Designing a nanobody against an Anabaena peptidoglycan-binding protein

Target, a peptidoglycan-binding protein from Anabaena: MNKLWKYGAITGIMFTMLVLDVSSALSAPKPKYSRCKNSQEYCLRRGDRGRLVDDLIGGLICVGIDNVNSEKKDDPDYAVFTEKVENAVKEFQKTANIKPDGIARPATIKAIQYGC

Starting nanobody, numbered sequentially along the chain: QVQLVESGGGSVQAGGSLRLSCVASGDTPSIKNLGWFRQAPGKEREGVAALLILFDKTYYADSVKGRFTVSLDNAKNTVYLQMNSLKPEDTALYYCAAKLKLNVKPLRPEIYKYWGQGTQVTVSA

Co-folded model of the target and the binder:
Amino acid sequence: MNKLWKYGAITGIMFTMLVLDVSSALSAPKPKYSRCKNSQEYCLRRGDRGRLVDDLIGGLICVGIDNVNSEKKDDPDYAVFTEKVENAVKEFQKTANIKPDGIARPATIKAIQYGC
Amino acid sequence: QVQLVESGGGSVQAGGSLRLSCVASGDTPSIKNLGWFRQAPGKEREGVAALLILFDKTYYADSVKGRFTVSLDNAKNTVYLQMNSLKPEDTALYYCAAKLKLNVKPLRPEIYKYWGQGTQVTVSA
């Protein structure tokens, strides 16, 4: 019964959907960064998201690691520290003789930046 | 701009040894990857040994592991390939290659921008 009146309200929802650029603006993840123990520095890890993670992903691609997230902003995993990113960090850490825990600590990030 | 010049190739009997040298000049402080590659007639160029300079980390093809050693003399801008226990299958033209940005997969020939002209290694039975 009320579902047909909700379709009338859906006419208003379809009007709202004609302002579809809102969903493009909402595709960017809200920043979330893990901190290092007893420090104000970031130790980026699985589940983190935002520009610092995008910078990390770009660095990992730059140093030749395959199968990392796309840097395109319309990608659903844009700027997200996924399992792919965790595995990429581990691969770099093994190469760099850093403990391969998949956590992008300041030392790992600096080593990536210097390579790139 | 990097220039690479190989030397030390020659003919040896199976079981013998050779040391290849590659002298780098130009923008040598920027080099992040150094590699040795080889190409036998009718075959594709393949990775033999490589060094990630930043991490002092070495890589070897399975076919040469334990017999070949890559090393770097920073003071002379020279990378070496020590080849021991040589086999006829090691006969090839050997190339030195360099890359100015790090790539963590250093045995892949397609990642390298700068190449030497090659030095011939011939191993007779």
């Amino acid at each position: 019964m009320n579902k047909l009146w909700k379709y009338g309200a859906i006419t208003g929802i379809m009007f709202t959907m004609l302002v579809l650029d809102v969903s493009s603006a909402l595709s960017a993840p809200k920043p979330k960064y893990s901190r290092c123990k007893n420090s104000q520095e970031y130790c980026l890890r699985r589940g983190d998201r935002g520009r610092l993670v995008d910078d990390l992903i770009g660095g990992l691609i730059c140093v030749g690691i395959d199968n990392v997230n796309s840097e395109k902003k319309d990608d659903p995993d844009y700027a997200v520290f996924t399992e792919k990113v965790e595995n990429a960090v581990k691969e770099f850490q093994k190469t760099a003789n850093i403990k391969p825990d998949g956590i992008a600590r300041p030392a790992t990030i600096k080593a990536i930046q210097y390579g790139c | 701009q990097v220039q690479l010049v190989e030397s030390g190739g020659g003919s040896v009997q199976a079981g013998g040894s050779l040391r290849l040298s590659c002298v780098a000049s130009g923008d040598t402080p920027s080099i992040k990857n150094l590699g040795w590659f080889r190409q036998a007639p009718g075959k594709e160029r393949e990775g033999v040994a490589a060094l990630l300079i930043l991490f002092d980390k070495t890589y070897y093809a399975d076919s040469v592991k334990g017999r070949f050693t890559v090393s770097l003399d920073n003071a002379k801008n020279t990378v070496y390939l020590q080849m021991n226990s040589l086999k006829p299958e090691d006969t090839a033209l050997y190339y030195c290659a360099a890359k100015l940005k790090l790539n963590v997969k250093p045995l892949r020939p397609e990642i390298y921008k700068y190449w030497g002209q090659g030095t011939q290694v011939t191993v007779s039975a």

All structures here are models, and every statement about binding rests on a prediction rather than a measurement.

1. What happens when the starting binder, our first reference, changes from L to M at position 34, L to I at 54, F to Y at 55 and N to H at 103? Result: Computed binding goes down sharply. In CDR2, F55 packs against target F92, T95 and A96, and its backbone hydrogen-bonds to target N97. Y55 gives up F92 and N97, bonding instead to the target's A111 backbone, so its hydroxyl may suit this hydrophobic patch poorly. I54 still rests on target Y114, H103 settles against target G64, and position 34 has no lasting contact. No single mutation can be blamed.

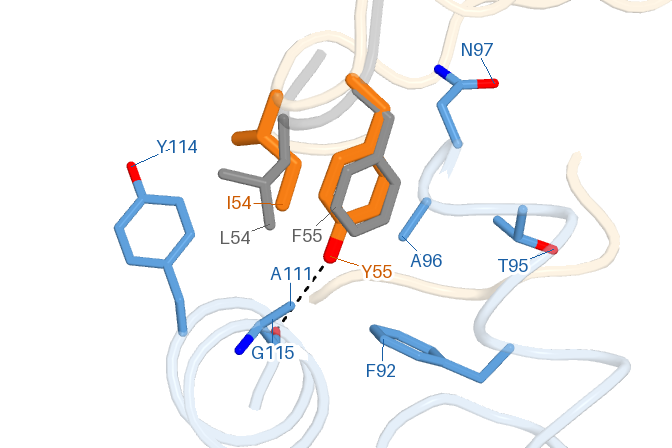
F to Y at 55 and L to I at 54 near target F92, T95, A96 and Y114, with old side chains gray, new ones orange and target residues blue. These views use one predicted model apiece and draw its polar contacts as dashes; the description keeps to bonds found in a majority of the models.

2. How does K to T at position 57, in CDR2, fare? Result: It is predicted to impair binding. The long K57 lies against target T95 and hydrogen-bonds to the target's K94 backbone, while the shorter T57 bonds to the backbone of T95. Binder K105 also loses its salt bridge to target D66, which may contribute.

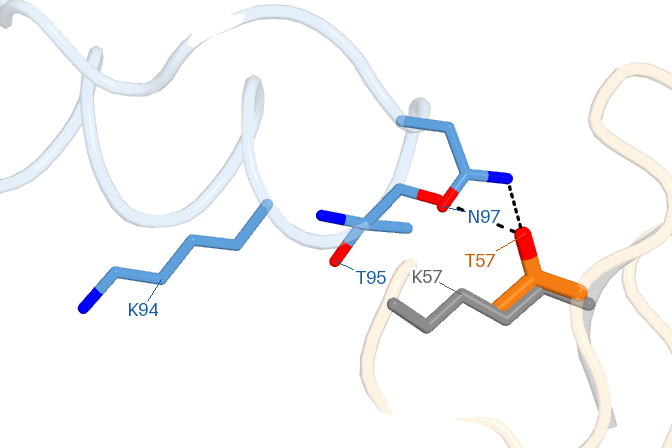
K to T at 57, with target K94, T95 and N97.

3. What about L to Y at position 52, L to V at 54, F to Y at 55 and N to E at 103? Result: This variant is a much poorer predicted binder. It has no reliable placement, so its contacts cannot be read. In the reference, L54 and F55 supply hydrophobic packing, while L52 and N103 only graze the target. Disturbing that packing is one possible cause.

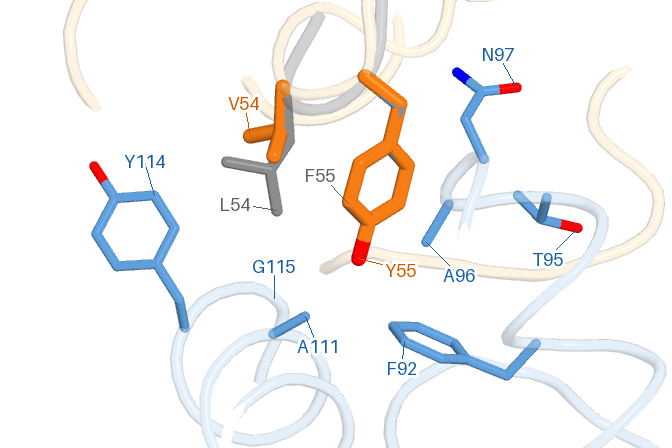
F to Y at 55 and L to V at 54, overlaid on the reference pose near target F92, T95 and Y114.

4. Does the binder gain from K to L at position 32, F to N at 55, N to D at 103 and V to Y at 104? Result: The calculation strongly disfavors the combination and finds no convincing pose. In CDR3, the reference's V104 pairs its backbone with that of target V63 and nestles against target F92 and T95. Tyrosine may be too large there, and asparagine at 55 removes an aromatic ring, but neither effect is isolated.

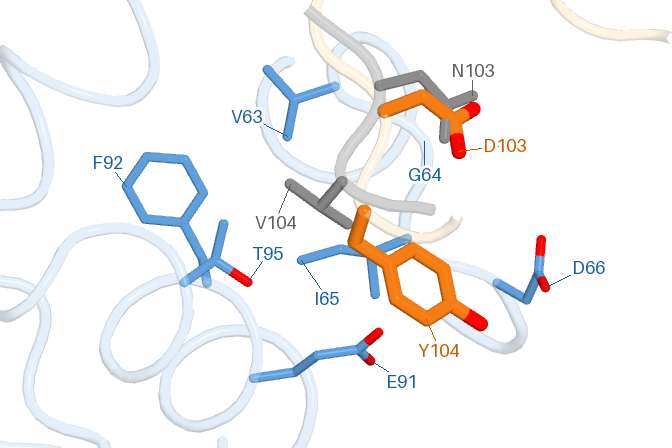
V to Y at 104 and N to D at 103, overlaid on the reference pose near target V63, G64, F92 and T95.

5. What follows from F to Y at position 55, K to E at 57, Y to W at 59 and V to W at 104? Result: Predicted binding falls steeply, and the binder's placement is uncertain. In the reference, all these positions lie near target T95, though Y59 only brushes it. Enlarging several side chains around one stretch of helix could crowd it, and the charge reversal at 57 may also matter.

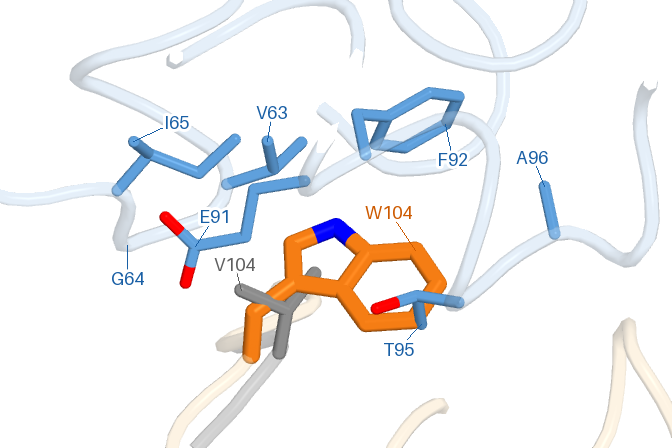
V to W at 104, overlaid on the reference pose near target V63, F92 and T95.

6. What does N to E at position 103, in CDR3, do alone? Result: It is predicted to impair binding severely. Both side chains only skim target V63 and G64, but binder R108 loses its salt bridge to target D66. A negative charge may be unwelcome in a loop that uses positive residues to engage acidic ones on the target.

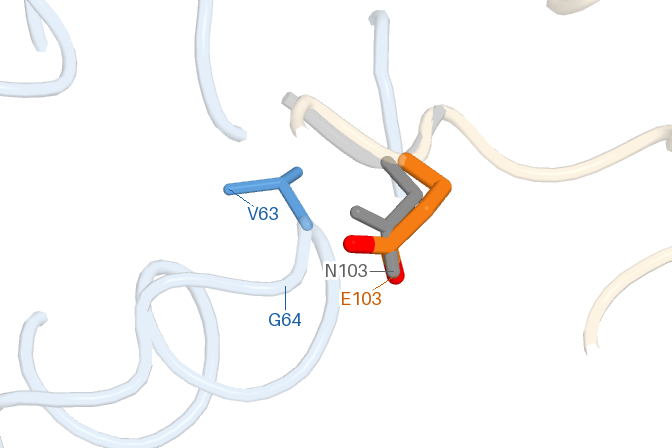
N to E at 103, with target V63 and G64.

7. How does K to D at position 113, in CDR3, compare? Result: Computed binding goes up, and this variant becomes the reference. Neither side chain makes lasting contact with the target, so the contacts do not explain the gain.

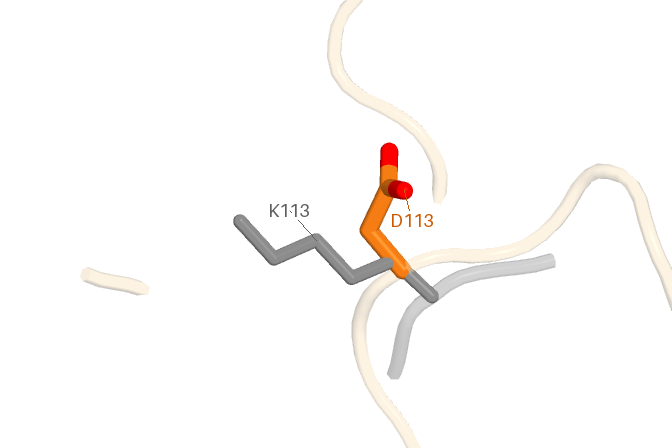
K to D at 113, with no target residue close enough to draw.

8. What comes of F to W at position 55, K to L at 57, K to D at 101 and L to V at 102? Result: The variant is heavily disfavored, with no dependable pose. The reference's L102, in CDR3, packs against target V63 and G115 and shares a backbone hydrogen bond with G115, while K101 only grazes the target. Valine may fill that space less well, but the mutations also enlarge the ring at 55 and remove the side-chain hydrogen bond at 57.

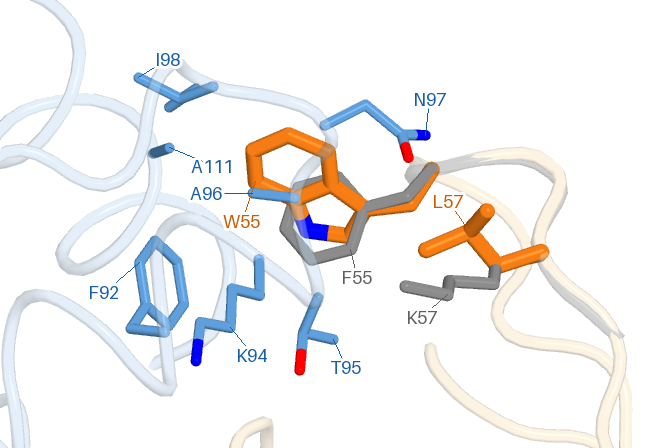
F to W at 55 and K to L at 57, overlaid on the reference pose near target F92, K94, T95 and A96.

9. What is the effect of L to Q at position 54, K to T at 57, T to K at 58 and K to R at 99? Result: Together they are predicted to improve binding, and all are carried forward. Q54 keeps leucine's packing on target Y114, and its amide adds a hydrogen bond to the target's A111 backbone. T57 bonds to the target's T95 backbone, while 58 and 99 have no lasting contact. Binder K32, in CDR1, now packs on Y114, and F55 reaches A111 and recovers a backbone bond to target N97 that the preceding reference lacks. Q54 is a plausible contributor, since T57 alone is disfavored in variant 2, but it is not tested separately.

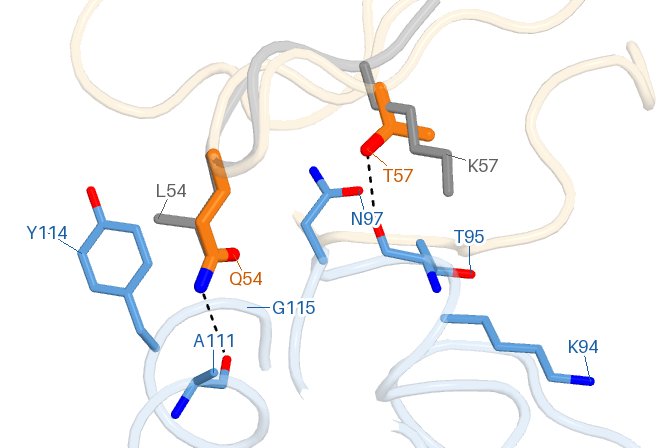
L to Q at 54 and K to T at 57, with target K94, T95, A111 and Y114.

10. How does F to W at position 55 fare by itself? Result: It makes a far poorer predicted binder. W55 still covers target F92, T95 and A96, but loses phenylalanine's contact with target A111 and the backbone bond to N97. Neighboring binder Q54 also loses its bond to A111. The larger ring probably shifts CDR2 out of a close fit.

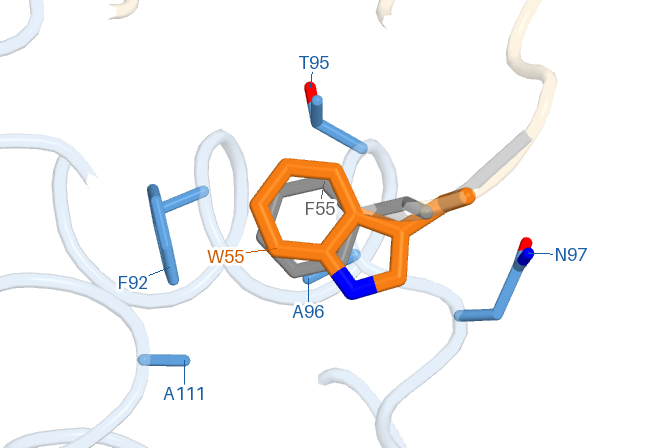
F to W at 55, with target F92, T95, A96, N97 and A111.

11. What about I to V at position 53, in CDR2, with P to A at 106, in CDR3? Result: The calculation favors the pair, and both join the reference. Neither position holds a steady contact with the target, before or after. They may adjust the loops that carry the contacting residues, but the contacts offer no explanation.

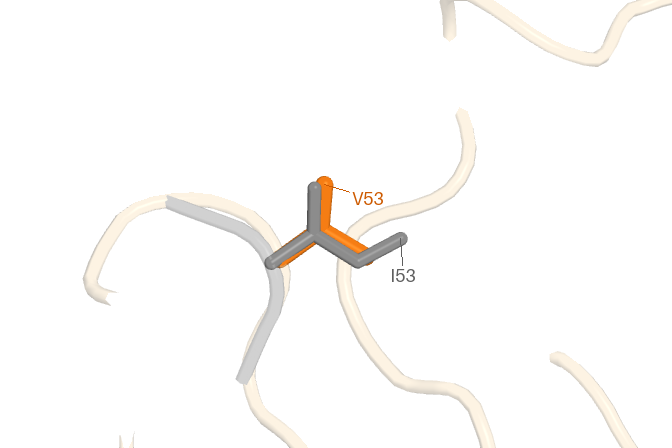
I to V at 53, with no target residue close enough to draw.

12. What happens with L to Y at position 102? Result: Computed binding drops sharply, and no pose can be trusted. Leucine sits against target V63 and G115, close enough for its backbone to bond with G115. A rigid, bulky tyrosine probably cannot fit while preserving that close approach.

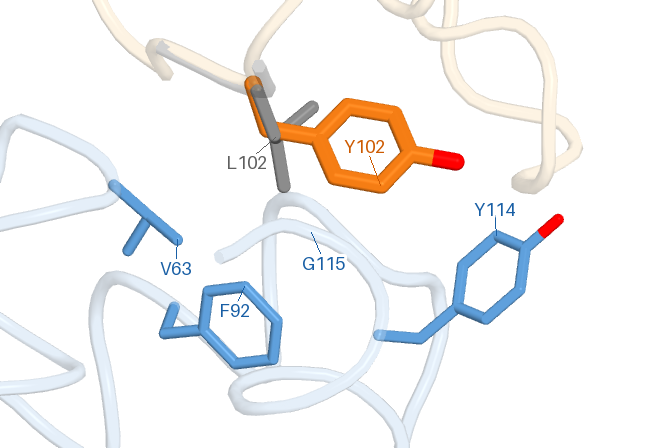
L to Y at 102, with target V63, F92, Y114 and G115.

13. How does the binder respond to K to L at position 32, T to I at 57, L to D at 102 and N to T at 103? Result: Predicted binding is much weaker, and the model cannot place the binder reliably. Aspartate puts a charge where leucine meets target V63, isoleucine lacks the hydroxyl for bonding to target T95, and K32's packing on target Y114 may be disturbed. Any of these could contribute.

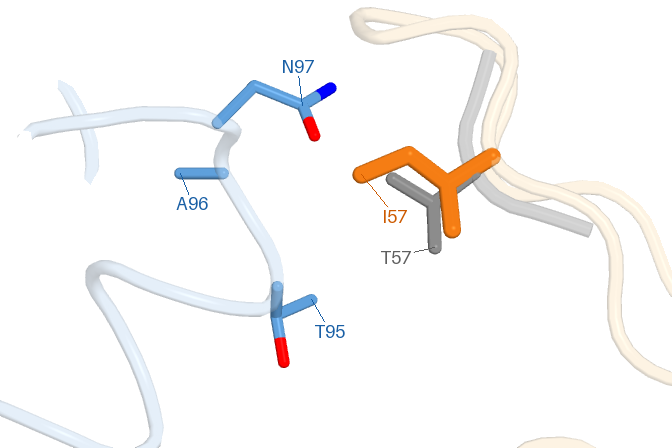
T to I at 57, overlaid on the reference pose near target T95, A96 and N97.

14. What follows from T to V at position 28, Q to I at 54, V to I at 104 and I to V at 111? Result: This set is strongly disfavored by the calculation. I54 still packs on target Y114 but has no polar group for the target's A111 backbone. I104 keeps the backbone bond to target V63 and the packing on T95, but trades target G64 for I65 and E91. Binder K105 loses its salt bridge to target D66, and binder positions 28 and 111 make no steady contact. The lost polar interactions are plausible causes.

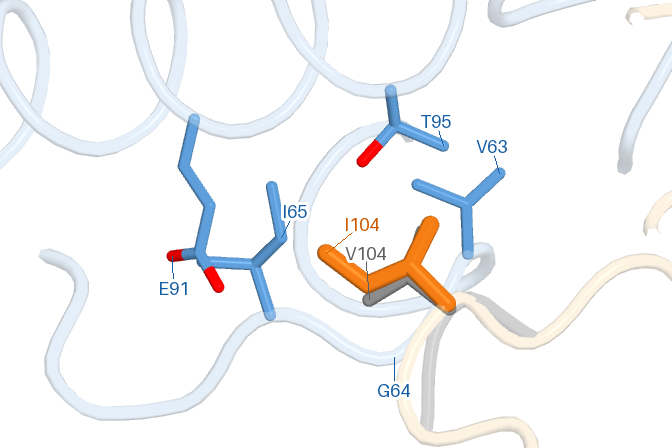
V to I at 104, with target V63, G64, I65, E91 and T95.

15. What do N to E at position 103 and V to I at 104 do together? Result: They are predicted to impair binding. E103 hardly meets the target, and I104 again leans toward target I65 and E91. Binder K105 loses its salt bridge to E91, and R108 loses its bridge to target D66, as in variant 6. Isoleucine's extra reach apparently does not make up for the disrupted charge pairing.

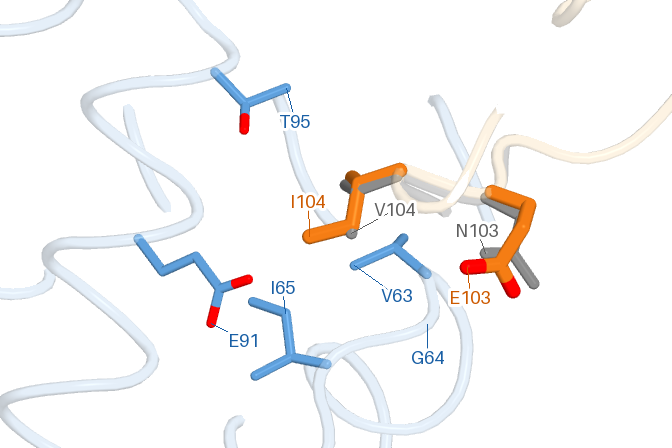
V to I at 104 and N to E at 103, with target V63, G64, I65, E91 and T95.

16. How do Q to Y at position 54 and N to H at 103 compare? Result: Computed binding goes down by a wide margin. Y54 packs on target Y114 without glutamine's bond to target A111, and H103 rests against target G64. Elsewhere, binder F55 comes away from target T95, and K105 from target D66. Either larger side chain could be shifting the binder.

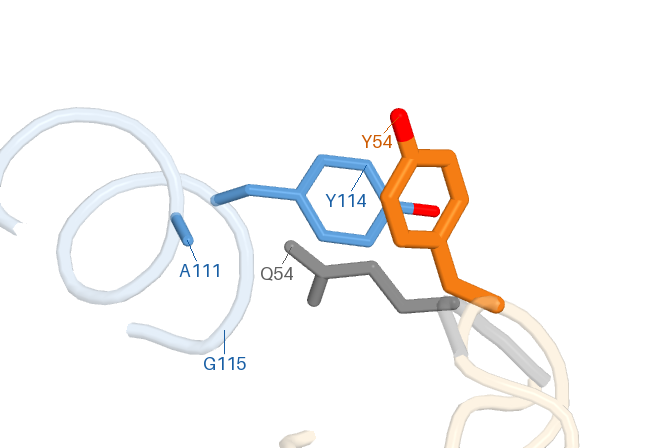
Q to Y at 54, with target A111, Y114 and G115.

17. What comes of F to R at position 55 with N to V at 103? Result: The variant is a far poorer predicted binder, with no credible pose. Charged, flexible arginine seems ill suited to the patch of target F92, T95, A96 and A111 that phenylalanine covers. N103 only grazes the target, but a role for valine cannot be excluded.

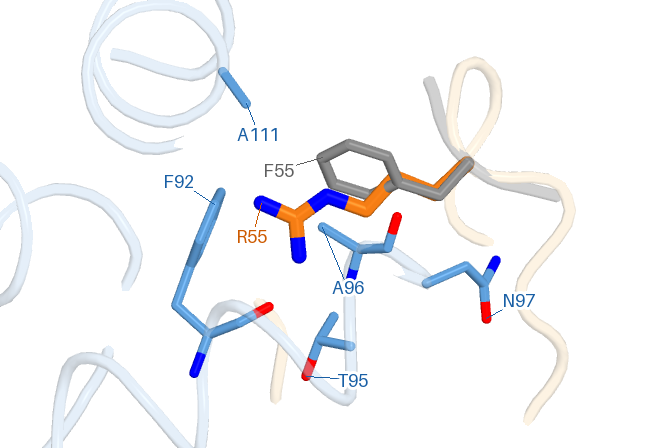
F to R at 55, overlaid on the reference pose near target F92, T95, A96 and A111.

18. What does L to S at position 102 do? Result: It is disfavored by the calculation, though less heavily than tyrosine. S102 keeps the backbone bond and packing with target G115 but no longer reaches target V63. Binder F55 also loses its contacts with target T95 and N97. A small side chain seems to preserve the backbone pairing while leaving the hydrophobic space underfilled.

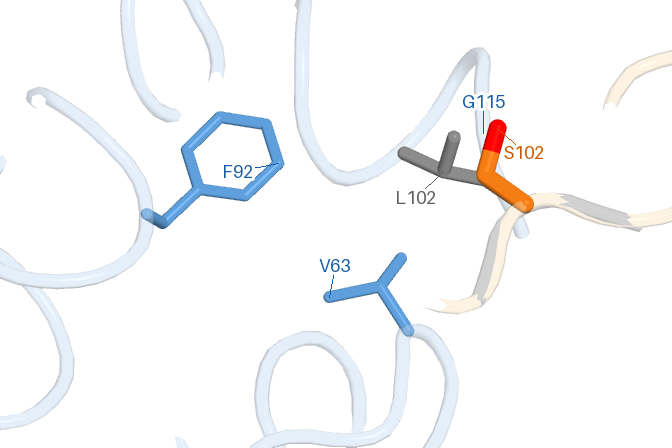
L to S at 102, with target V63, F92 and G115.

The best design is variant 11, a much better predicted binder than the start, with a confidently modelled interface. It carries I to V at position 53, L to Q at 54, K to T at 57, T to K at 58, K to R at 99, P to A at 106 and K to D at 113.

Final sequence: QVQLVESGGGSVQAGGSLRLSCVASGDTPSIKNLGWFRQAPGKEREGVAALLVQFDTKYYADSVKGRFTVSLDNAKNTVYLQMNSLKPEDTALYYCAARLKLNVKALRPEIYDYWGQGTQVTVSA

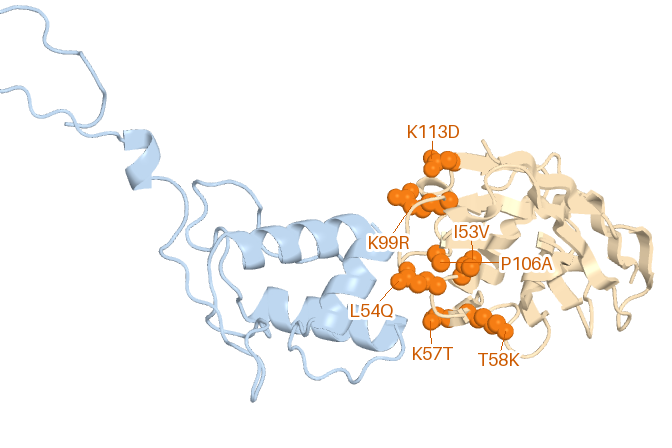
The whole final complex, with the target pale blue, the binder pale orange and side chains that differ from the start as orange spheres.

For this target, the predictions favor close-fitting hydrophobic side chains supported by hydrogen bonds to the target backbone. In CDR2, they favor phenylalanine at 55 against target F92, T95, A96 and A111. Glutamine at 54 both packs on target Y114 and bonds to A111, with binder K32 also resting on Y114. Threonine at 57 bonds to target T95, although it is favored only alongside other mutations.

In CDR3, the predictions favor leucine at 102 and compact valine at 104, whose backbones pair with target G115 and V63 respectively. Positive K105 and R108 meet target D66, and K105 also meets E91. The calculation argues against tryptophan at 55, tyrosine or serine at 102, and glutamate at 103. Every other replacement tried at 55 or 102–104 is disfavored too, though only in combinations. The predictions favor preserving this core and its salt bridges, while leaving room for gains at nearby loop positions that do not touch the target.